The binder covered a patch of Crl, the sigma factor-binding protein of Vibrio vulnificus, made up of one face of a helix, a neighboring strand and the C-terminal tail. This surface mixed hydrophobic side chains with lysines, glutamates and exposed backbone.

Target sequence: MSEVTNNPTHNRLLAKLRAMGPYLRDPQSKEGLYYFDCLSVCIDDRKSPELREFWGWWMELEATEGGFTANYHIGKYDVEGNWLDLAIPKNALEEVNKTQNCFHLKLVKTLEENFQLSVAYHEQSVEFV

Starting antibody Fv: VH: QVQLQESGPGLVKPSETLSLTCTVSGFSVSNFLWHWVRQAPGKGLEWLGVINSEGDSVYNTPFTSRLTISVDTSKNQFSLKLSSVTAADTAVYYCARELVGLVGHWGQGTLVTVSS VL: EIVLTQSPDFQSVTPKEKVTITCRASQSIDTNLHWYQQKPDQSPKLLIKHASRLASGIPSRFSGSGSGTDFTLTINSLEAEDAATYYCQQINNGRATFGQGTKLEIK

All structures and binding effects here were computed, and experiments might show otherwise. Numbering runs sequentially along each chain. Binder residues carry VH or VL, and unprefixed residues belong to the target. Each mutant was compared with the parent sequence, meaning the best design up to that point.

The first edit, VH G101->W, replaced a CDR-H3 glycine that only grazed target Y121. With this edit, recognition of the target was predicted to deteriorate, and the parent sequence stood. The mutant could not be placed reliably on Crl. Perhaps the loop had no room for an indole ring, or needed the flexibility of glycine.

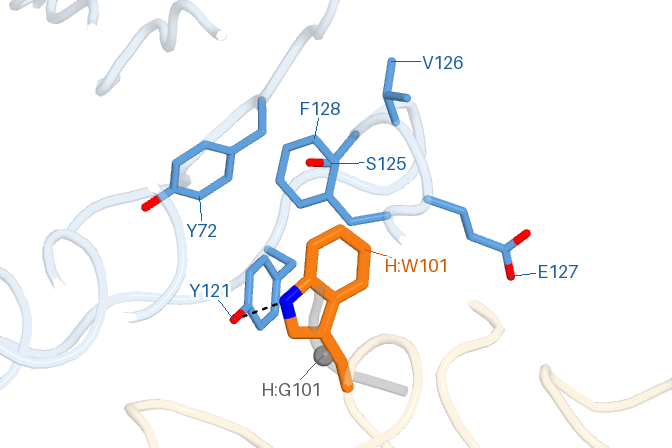
VH G101->W, with the old residue in gray, the new one in orange, and target residues including Y121, E127 and F128 in blue. Dashes in these pictures mark polar contacts in a single prediction; a bond that most other predictions lack is treated as absent in the text.

VH I51->Y changed a CDR-H2 isoleucine in marginal contact with target L105. The modelled binding outlook was negative, so isoleucine stayed. No dependable bound structure emerged, leaving no contacts to explain the loss.

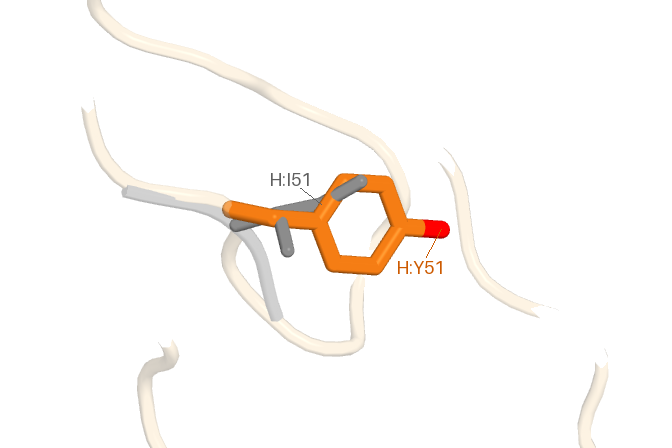
VH I51->Y, with the old binder overlaid on the new pose and no target residue near enough to draw.

VH N52->S shortened a CDR-H2 side chain that rested against C102 and L105 on the target helix. The serine form was predicted to perform far better than the parent sequence, and it was carried forward. Serine only brushed N101, C102 and L105. Nearby, VH D56 settled against L105 and formed a salt bridge with K109, while VH V50 lost its packing on L105. The smaller residue may have let the loop sit more favorably along the helix.

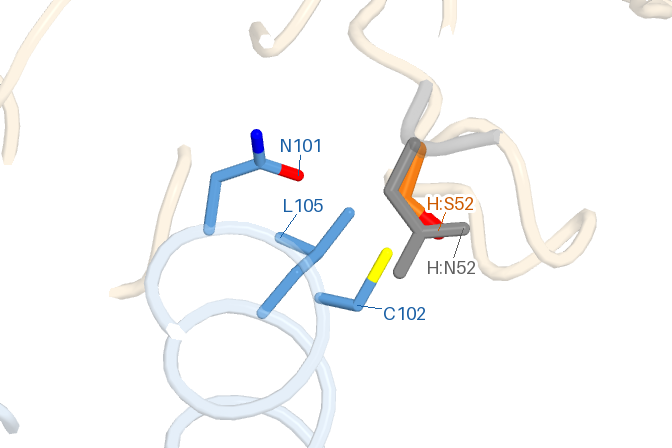
VH N52->S beside target N101, C102 and L105.

VL T31->S removed a methyl group from a CDR-L1 threonine that packed against target E123 and hydrogen-bonded to it. Predicted affinity improved, and this mutant became the parent sequence. Serine kept the hydrogen bond and added another through its backbone. VL D30 now met E123 as VL H50 and VL R53 let go of it, while VH V58 reached L105 and VH L99 reached N97. Removing the branch near the backbone possibly eased the loop's approach to the glutamate.

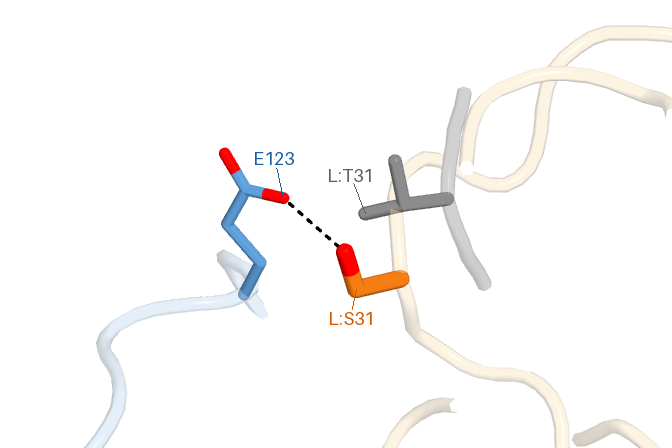
VL T31->S beside target E123.

VL S31->R put a positive charge in place of that serine and its hydrogen bonds to target E123. The computed effect on binding was negligible, so serine remained. Arginine lay against E123 and formed a salt bridge with it, but the contacts of VL D30 with E123 and VH L99 with N97 disappeared. These losses, or the cost of ordering a long side chain, may have offset the charge pair.

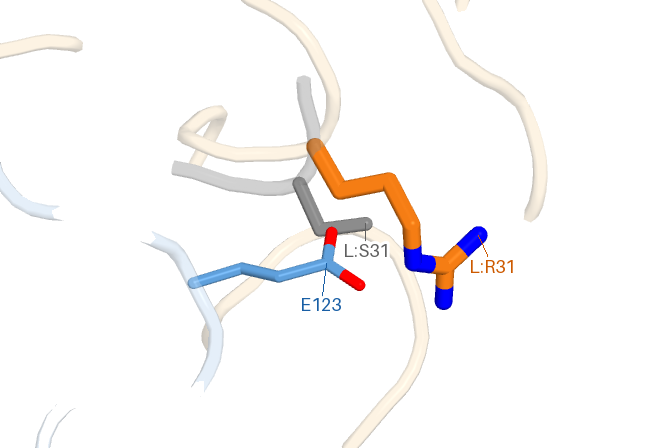
VL S31->R beside target E123.

VL N93->S altered a CDR-L3 asparagine that leaned on target S118 and hydrogen-bonded to the backbone of V119. Once this edit was made, recognition was expected to improve, and it joined the parent sequence. Serine preserved the bonds to V119, including the backbone-to-backbone pairing, but gave up the packing on S118. Target E123 also lost contact with VL D30 and the backbone of VL S31. The contacts did not explain the gain, although a compact polar residue may have fitted better beside the strand.

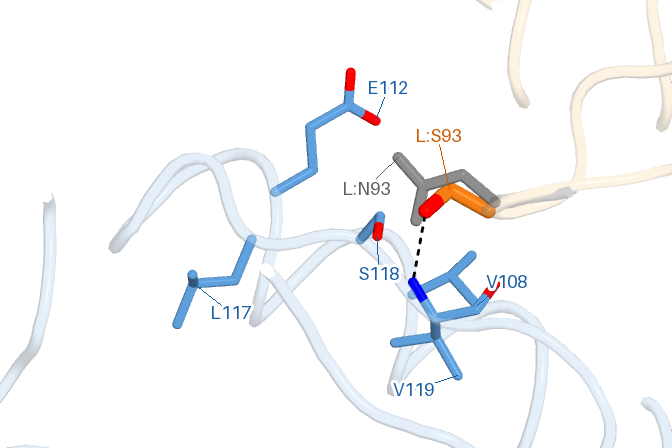
VL N93->S with target residues including L117, S118 and V119.

VH G101->L placed a branched hydrophobic side chain at the glycine bordering target Y121. The predicted outlook for binding was strongly negative, and the edit was dropped. Leucine pressed against E127, and VH N31 gained a hydrogen bond to E94. However, VH S30 lost its packing on K98, as did VH D56 on L105 and K109. Bulk near the tail seemed to loosen the hold on the helix.

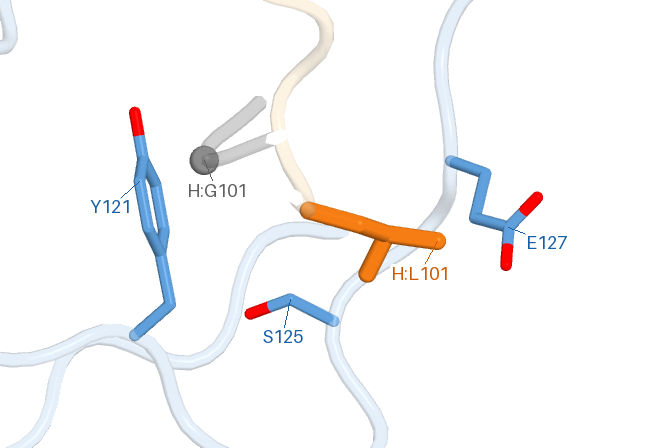
VH G101->L with target Y121, S125 and E127.

VL N92->H replaced a CDR-L3 asparagine that lightly touched target S118, V119 and A120. The histidine form was predicted to perform on a par with the parent sequence and was not kept. Histidine hydrogen-bonded to S118, and both it and VL S93 packed against that residue. The new bond may merely have replaced one with water.

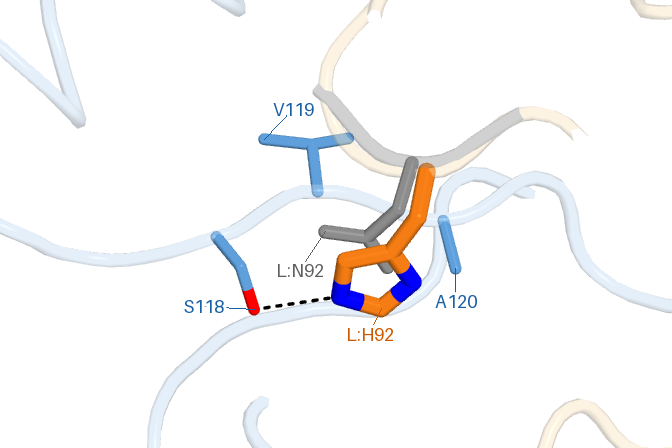
VL N92->H with target S118, V119 and A120.

VH F27->H exchanged a CDR-H1 phenylalanine that scarcely reached target E94. Modelled affinity was essentially unaltered, and phenylalanine was retained. Histidine made no lasting contact with Crl. Elsewhere, VL S31 packed against E123, VL E1 approached the like-charged E112, and VL R53 lost a salt bridge to E127. The position was probably too peripheral to matter much.

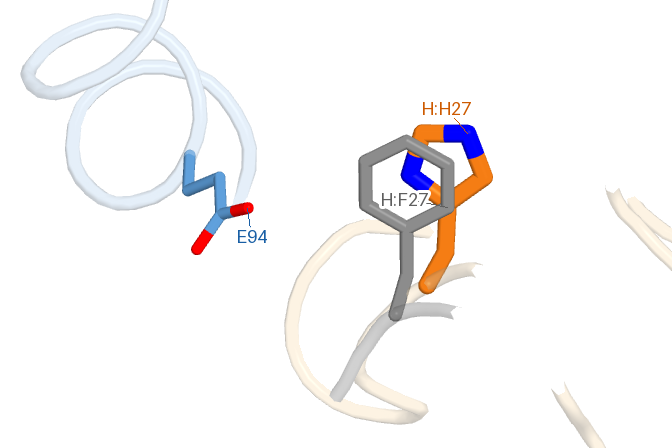
VH F27->H near target E94.

VL G94->W introduced an aromatic side chain at a CDR-L3 glycine that skimmed target L105 and V108. The edit was computed to be highly unfavorable for binding, and glycine stayed. No trustworthy bound arrangement was found, so crowding against the helix or distortion of the loop could only be suspected.

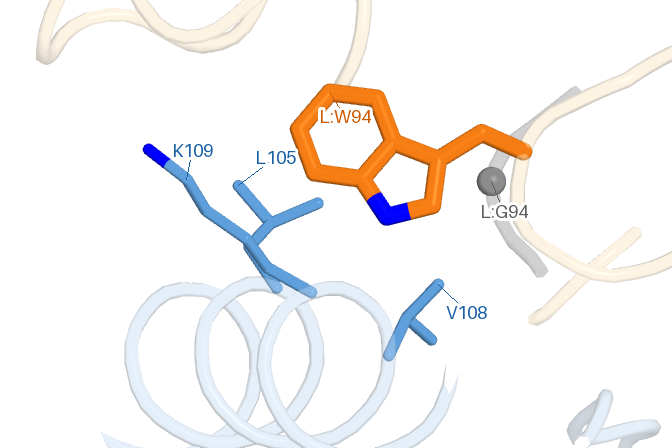
VL G94->W with target L105, V108 and K109.

VH G101->M put a flexible, unbranched side chain at the CDR-H3 glycine beside target Y121. With methionine there, recognition was predicted to deteriorate sharply, leaving the parent sequence in place. Methionine packed against Y121, but VH V100 shifted from Y121 and F128 to V126 and V129, and VH L99 lost F128. A new hydrogen bond from VH N31 to E94 apparently could not compensate. Together with tryptophan and leucine, this suggested that a large side chain here disturbed the fit of the loop.

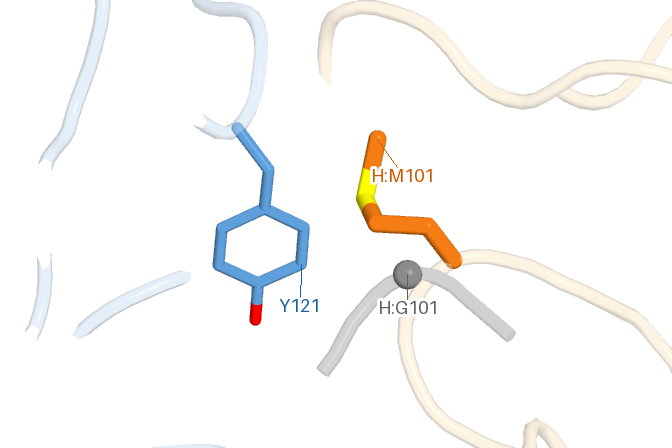
VH G101->M beside target Y121.

VL S93->F replaced the serine bonded to the backbone of target V119. The computed binding outlook was negative, and serine was kept. The ring lay across E112, Q116, L117 and S118, and CDR-H1 gained contacts with E94 and V129. Yet the hydrogen bonds to V119 vanished, along with some VH packing on L105, K109 and F128. Pairing with the strand was probably worth more than the added surface.

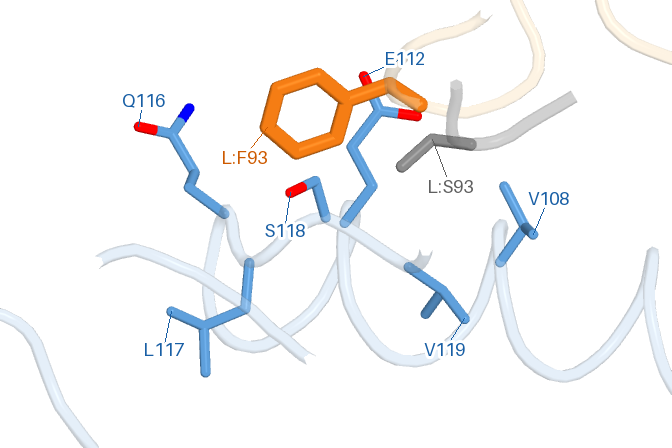
VL S93->F with target residues including E112, Q116, L117, S118 and V119.

VH S57->E added a negative charge at a CDR-H2 position whose backbone hydrogen-bonded to target K109. In the predictions, the glutamate form performed about as well as the parent sequence, which stood. The backbone bond persisted and a salt bridge to K109 appeared, while VH D56 met K106 and VL S31 engaged E123 more closely. The cost of stripping water from the charges may have cancelled their attraction.

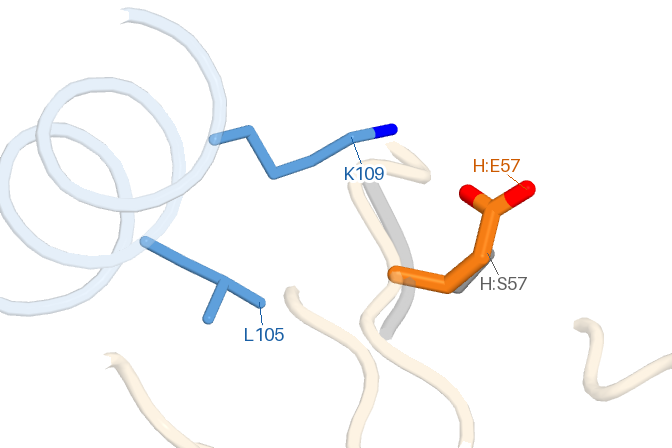
VH S57->E with target L105 and K109.

VH V58->M lengthened a CDR-H2 side chain that rested on target K109. Expected affinity was about the same, so valine remained. Methionine spanned L105 and K109, but VH V50 lost its contact with L105, in what looked like an even trade.

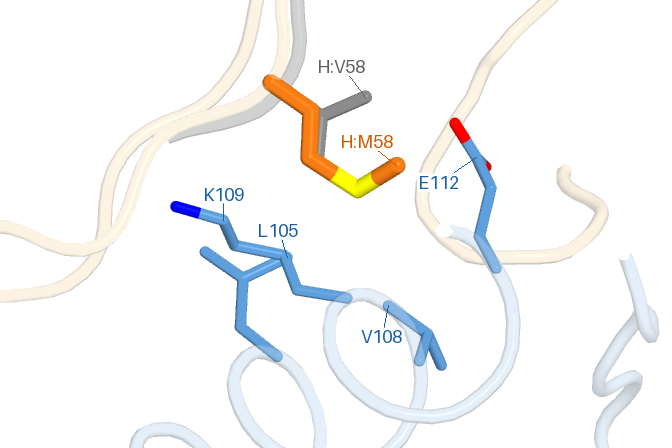
VH V58->M with target L105, V108, K109 and E112.

The best design carried VH N52->S, VL T31->S and VL N93->S. It was predicted to bind far better than the starting Fv, and its interface was modelled with confidence.

Final sequence: VH: QVQLQESGPGLVKPSETLSLTCTVSGFSVSNFLWHWVRQAPGKGLEWLGVISSEGDSVYNTPFTSRLTISVDTSKNQFSLKLSSVTAADTAVYYCARELVGLVGHWGQGTLVTVSS VL: EIVLTQSPDFQSVTPKEKVTITCRASQSIDSNLHWYQQKPDQSPKLLIKHASRLASGIPSRFSGSGSGTDFTLTINSLEAEDAATYYCQQINSGRATFGQGTKLEIK

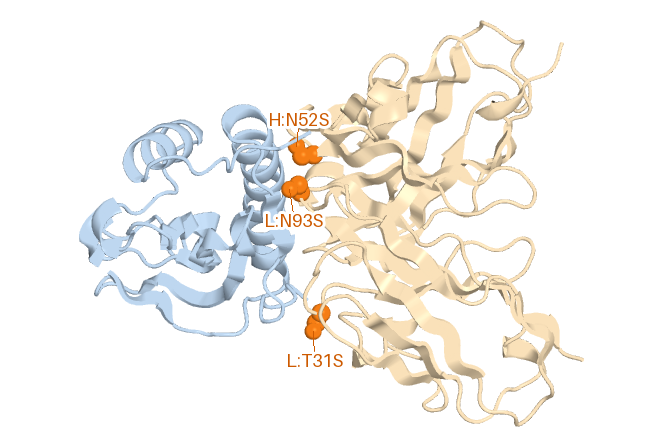
The final complex, with the target in pale blue, the binder in pale orange, and the side chains that differ from the start as orange spheres.

Overall, the predictions favored small polar residues at three places: VH S52 against target C102 and L105, VL S31 bonded to E123, and VL S93 paired with the backbone of V119. Hydrophobic residues supplied much of the packing, with VH L33 and VH V50 on L105, VH L99 on F128, and VH V100 on Y121 and F128. Salt bridges joined VH E54 to K106, VL R95 to E112, and VL K49 and VL R53 to E127, although none of these hydrophobic or charged positions was tested by an edit.

The predictions also favored keeping VH G101 and VL G94 free of bulk, retaining VH I51 over tyrosine, and avoiding an aromatic ring in place of VL S93. Extra salt bridges to E123 or K109 brought no clear computed benefit. On this surface, preserving loop fit and backbone hydrogen bonds appeared to matter more than adding contacts.